# Editing a minibinder against a translation initiation inhibitor

The target is a translation initiation inhibitor from Gammaproteobacteria.

Target sequence: MLRHYNEPTLGIPSFPGSHLVMDDHYIYLSGLTAADLPDGAALLGDIRAETHQIMEYLSRLLAHAECTLDDSVRVDVHLTDLALQADFDAVYARWFSAPFYPTRTCTVSPQLAGGASVEVTLMARRPQQR

Starting binder sequence: NEIYDSDDDSEEVRKQREKNKRMREEINAPFRRFFKKAKGLSPKEAKAEGKKLVKEMDEIEKRYAKQ

Predicted structure:
């Protein structure tokens, strides 16, 4: 059964998508930039601040599904410049439990919505009894 | 049989997770103050406040890196 969820603090999505979709096994999150976040425009251009708030909101979205970022299986990262990757990774990594990181692709996108420096898309697996 | 199993919760992993949680909670306080203040600011003023936020975040991160 598919469930759709939009986080009230993020408002109505400005695009034809949902913040979160969930089936019986997986959680699918739309990509987030700091421009999508409440008052996030003030963070644009500061890669560490953008990353922190994106990860905070991804964590909040997963909590709606009773999951944490440790349940993540796939992450896609879009940066406007690869020179930003070291600073992005320094913040990003602390949201996970080393060495148990999700799989990841990190690529360059010349422009992101709202003038953001980074966009993060995430998929998680729902916890199951062993 | 996987070499790296996420259910394999060593003491080192648990300590790292708790340290990261404390750091994030400490960093979230300056973010909350920033968002409260930024609501009444022009874009230029909000950008200046954002730079102060990043400095505070960097100071916290340096403290945790020394542990």

Every structure and every effect on binding described here comes from computation, with no experimental measurement behind it.

Design 1. The edit G to L at position 50, in the binder's second helix, is predicted to boost binding greatly. Glycine only grazes target D46, whereas leucine rests against both L43 and D46. Elsewhere, binder N20 gains a hydrogen bond to the backbone of target F96. Leucine probably fills space that glycine leaves empty and gives target L43 a nonpolar partner. This design becomes the parent, the best so far and the basis for further edits.

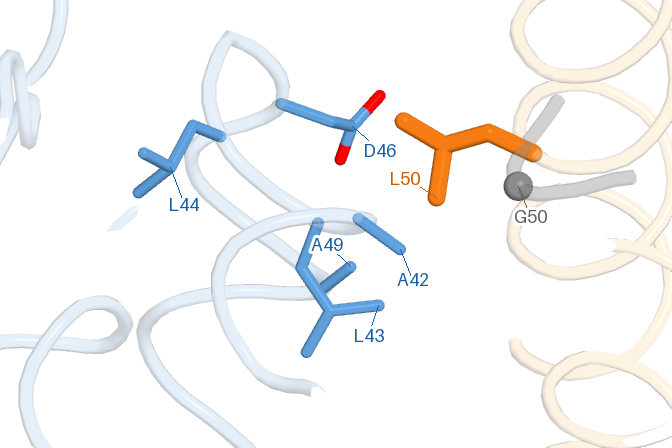
G to L at position 50, with the old residue in gray, the new one in orange and target A42, L43, L44, D46 and A49 in blue. In every panel, a dashed line is a polar contact in that particular model; the text follows the consensus of the predictions, so the two can differ.

Design 2. The first helix takes N to D at position 20, R to L at position 24 and F to T at position 34, a combination predicted to be tolerated. Positions 20 and 24 lose their hydrogen bonds to the target backbone, and position 34 loses its contact with target A42 and L43. In exchange, L24 lies against target H52, R94 and W95, while binder R17 hydrogen-bonds to the backbone of R94 and W95. These gains may offset the losses. The parent is retained.

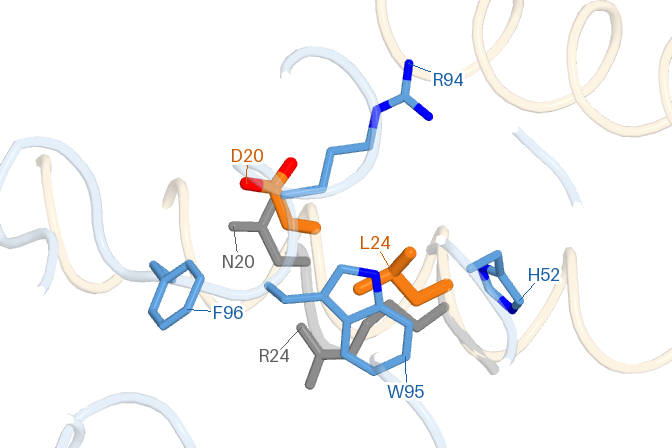
R to L at position 24 and N to D at position 20, with target H52, R94, W95 and F96.

Design 3. With V to A at position 54, in the second helix, predicted binding is essentially unchanged. Valine contacts target D46 and R48, while the shorter alanine scarcely reaches D46. Binder N20 also loses its bond to the backbone of target F96. These contacts appear to contribute little, and the edit is not kept.

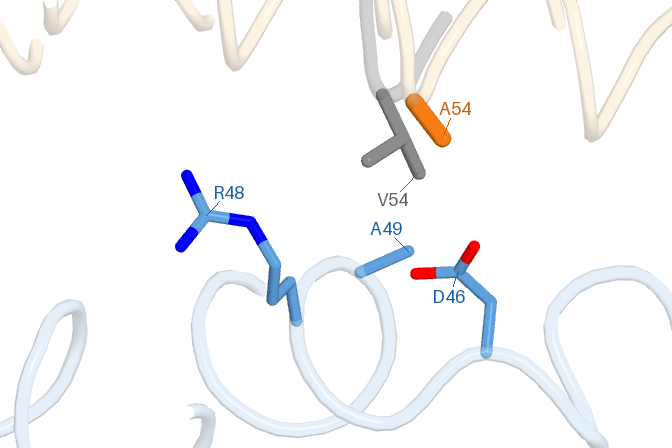
V to A at position 54, beside target D46, R48 and A49.

Design 4. The loop edit D to M at position 7 is predicted to be neutral. In the parent, D7 has no consistent partner on the target, and methionine reaches the ring of target F100. A flexible nonpolar chain is a reasonable match for an aromatic ring, but the contact brings no evident gain, so the parent stands.

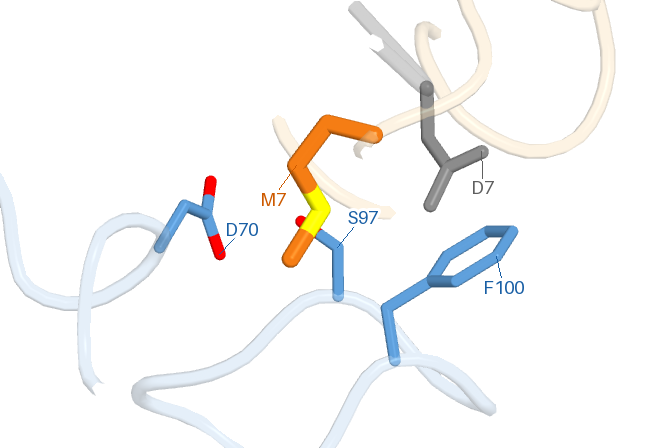
D to M at position 7, with target D70, S97 and F100.

Design 5. Together, R to K at position 24, F to I at position 31 and F to L at position 34 are predicted to diminish binding. Binder F31, in the first helix, spans target L43, A49, H52 and Q53, but isoleucine keeps only H52 and Q53. L34 just brushes target A42 and L43, and K24 contacts target H52 and W95 without arginine's bond to the R94 backbone. Since design 2 tolerates edits at 24 and 34, the missing F31 ring is the likeliest cause, though it is not isolated here. None of the edits is kept.

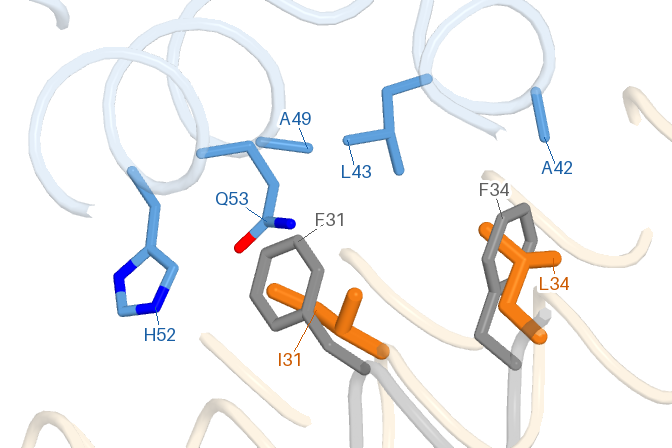
F to I at position 31 and F to L at position 34, with target A42, L43, A49, H52 and Q53.

Design 6. Changing L to Y at position 50 is predicted to be severely damaging. Leucine fits against target L43 and D46, but with tyrosine the binder cannot be placed reliably, so its new contacts are unknown. Alongside design 1, this suggests a site that glycine underfills and for which tyrosine is too bulky or too polar. The parent keeps L50.

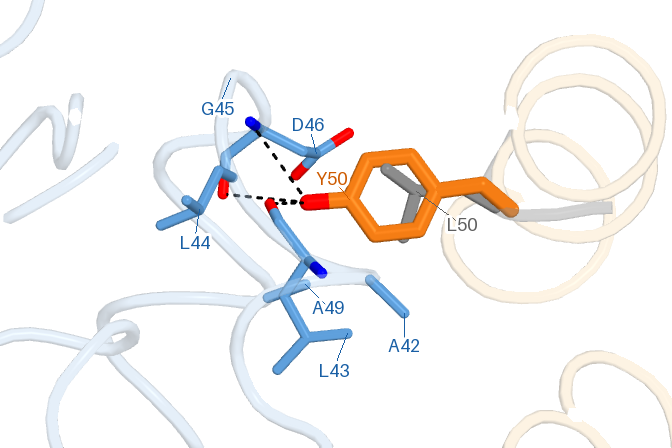
L to Y at position 50, with target residues A42 through D46 and A49.

Design 7. This design combines R to F at position 24, L to I at position 53 and M to E at position 57, and is predicted to diminish binding sharply. In the parent, R24 engages target R94 and W95, L53 skims target L43, and M57 lies against target R48 and H52. No dependable bound arrangement emerges after the edits. Burying a charge at 57 or crowding a ring into 24 could be costly, but the effects cannot be separated. All three edits are dropped.

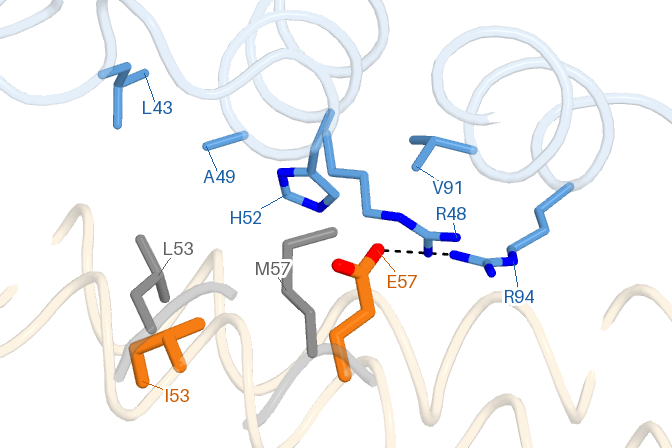
M to E at position 57 and L to I at position 53, with target L43, R48, A49, H52, V91 and R94.

Design 8. On its own, F to V at position 31 is predicted to be highly damaging. Valine loses target L43 and A49 and makes only faint contact with H52 and Q53. This single edit shows how much the modelled interface depends on F31. Valine is also hydrophobic, so the ring's reach and broad face are probably what matter, although valine's weaker preference for helices may contribute. The parent keeps F31.

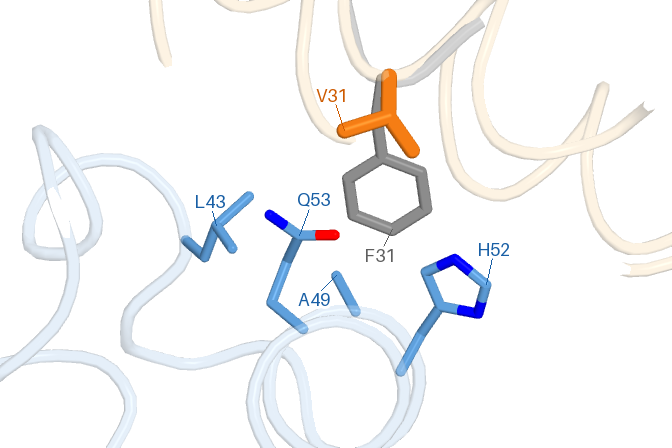
F to V at position 31, facing target L43, A49, H52 and Q53.

Design 9. The edits D to I at position 7, Q to Y at position 16 and F to N at position 31 are predicted to diminish binding greatly. The binder's placement becomes too uncertain to assign contacts. Neither D7 nor Q16 holds the target steadily in the parent, so suspicion falls on position 31, where a small polar amide replaces the ring. That reading agrees with designs 5 and 8. The parent is unchanged.

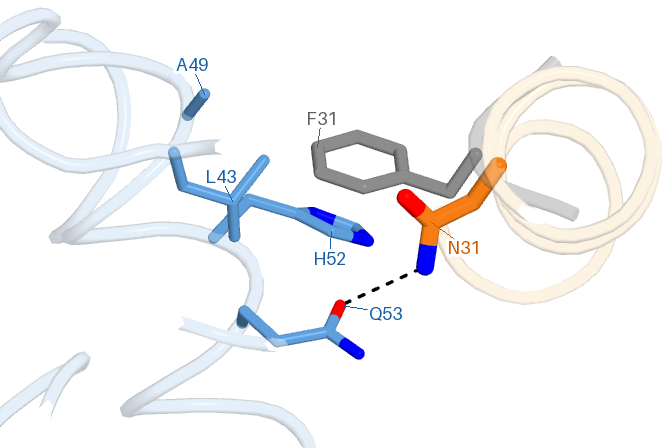
F to N at position 31, with target L43, A49, H52 and Q53.

Design 10. Combining E to Q at position 2, R to V at position 24 and I to T at position 27 is predicted to be tolerated. Loop position 2 has no stable contact either way. V24 still meets target W95, and T27 still meets target H52, but the hydrogen bonds from binder positions 20 and 24 to the backbone of target R94 disappear. As in design 2, those bonds seem dispensable. The edits are not carried forward.

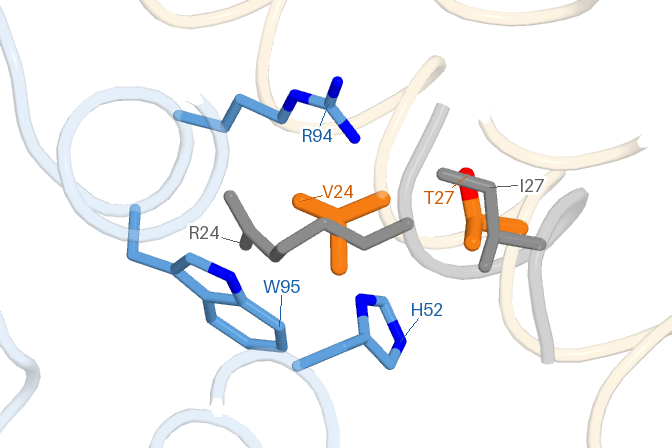
R to V at position 24 and I to T at position 27, with target H52, R94 and W95.

Design 11. The edit D to P at position 7 leaves predicted binding about where it is. Proline settles against target F100, where aspartate has no lasting contact. Like methionine in design 4, it adds nonpolar contact from the loop without an apparent benefit, and the parent stays.

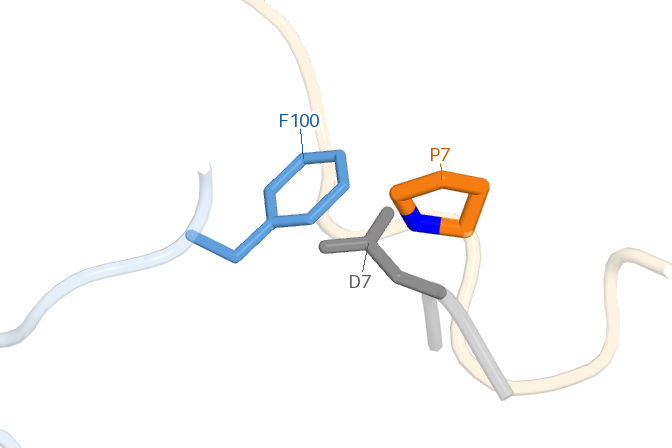
D to P at position 7, next to target F100.

Design 12. The set D to E at position 9, P to A at position 30 and A to K at position 48 is predicted to be advantageous. Glutamate, one carbon longer than aspartate, gives loop position 9 a new contact with target F100, while binder N20 loses its bond to the backbone of target F96. Binder positions 30 and 48 have no regular target contact before or after. Replacing proline may steady the first helix right beside F31, but no single edit can be credited. This design becomes the parent, with all three edits added to L50.

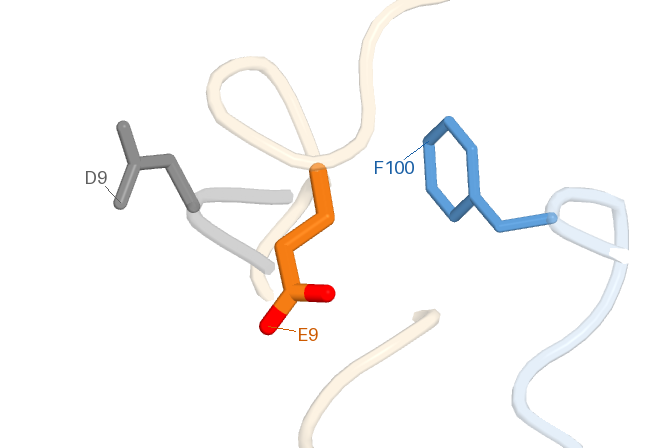
D to E at position 9 near target F100, with the old binder laid onto the new pose.

Design 13. Near the end of the second helix, E to G at position 61 is predicted to be tolerated. Glutamate forms a salt bridge with target R48 and leans on target R94, while glycine retains only slight contact with R94. Binder V54 picks up contact with R48. The salt bridge may be expendable because binder D58 also pairs with that arginine. The parent keeps E61.

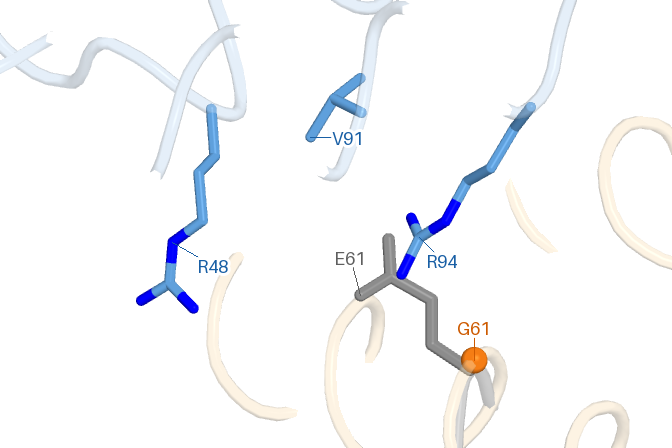
E to G at position 61, with target R48, V91 and R94.

Design 14. Making R to A at position 32, D to L at position 58 and Y to A at position 64 is predicted to have little effect. Positions 32 and 64 do not engage the target consistently in either form. At 58, the salt bridge to target R48 gives way to leucine packing against the same residue. Arginine has a nonpolar stem as well as a charged tip, which may let it accept either partner. The parent is retained.

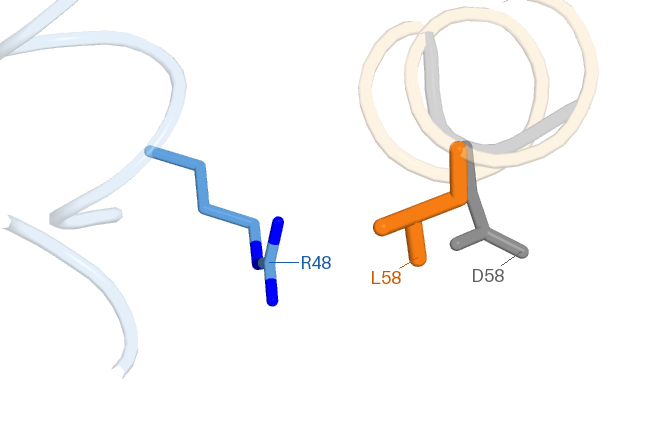
D to L at position 58, beside target R48.

Design 15. The edits V to T at position 13, M to A at position 23 and R to A at position 32, all in the first helix, are predicted to be neutral overall. Threonine preserves valine's contact with target F100, adds contact with S97 and hydrogen-bonds to the backbone of A98. A23 gives up methionine's contact with target R94, and position 32 still has no steady partner. Binder V54 gains contact with target R48. The changes may cancel, or each may be small, and none is kept.

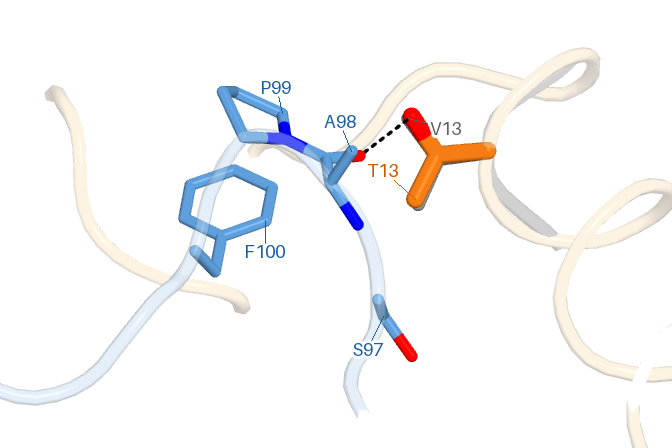
V to T at position 13, with target S97, A98, P99 and F100.

Design 16. At the binder's amino terminus, N to P at position 1 is predicted to be tolerated. Neither residue makes a persistent contact with the target, which fits the lack of effect. The parent stands.

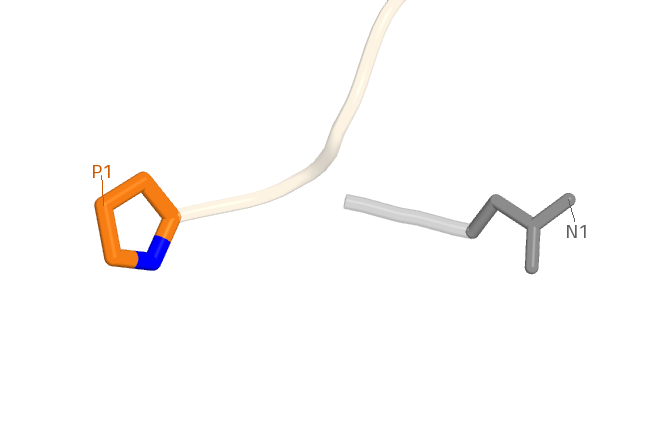
N to P at position 1, with the old binder laid onto the new pose and no target residue close enough to draw.

Design 17. Taken together, D to E at position 5, N to Q at position 20 and N to I at position 28 are predicted to be strongly damaging. Position 5 only grazes target F100 in either form. Q20 loses asparagine's bond to the backbone of target R94. N28 hydrogen-bonds to target H52 and E56, whereas isoleucine merely rests against E56. Because designs 2 and 10 tolerate losing the bond from position 20, the more plausible cause is a nonpolar residue at 28 leaving polar target groups unpaired, though that edit is not tested alone. The parent is retained.

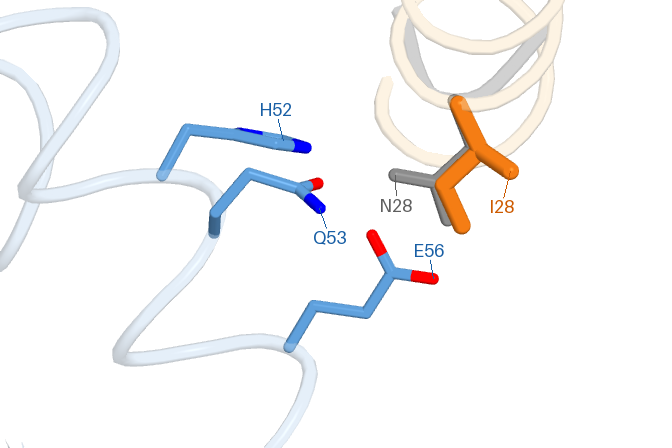
N to I at position 28, with target H52, Q53 and E56.

The best overall is design 12, which is predicted to bind far better than the starting binder. It carries D to E at position 9, P to A at position 30, A to K at position 48 and G to L at position 50, and its interface is modelled with confidence.

Final binder sequence: NEIYDSDDESEEVRKQREKNKRMREEINAAFRRFFKKAKGLSPKEAKKELKKLVKEMDEIEKRYAKQ

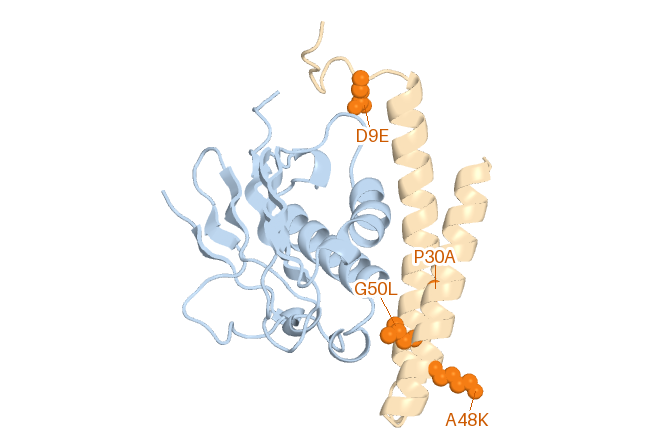
The whole final complex, with the target in pale blue, the binder in pale orange and the side chains that differ from the start as orange spheres.

Against this target, the predictions chiefly favor well-fitted nonpolar side chains around target L43. Binder position 31 does best with phenylalanine, which reaches across target L43, A49, H52 and Q53. Position 50 does best with leucine, a medium-sized aliphatic residue set against target L43 and D46. With less certainty, since the evidence comes from combined edits, the predictions favor a hydrogen-bonding asparagine at 28 facing target H52 and E56, and an uncharged methionine at 57 against target R48. Binder E9, A30 and K48 are favored as a group.

Elsewhere the modelled interface is more forgiving. Binder positions 13, 20, 23, 24, 27, 34, 54, 58 and 61 each accept at least one replacement, often alongside other edits. Either salt bridge to target R48 can be given up, and extra contact with target F100 from position 7 brings no predicted gain. The edits to avoid are a smaller or polar residue at 31 and either glycine or tyrosine at 50, with a nonpolar residue at 28 and a negative charge at 57 also suspect.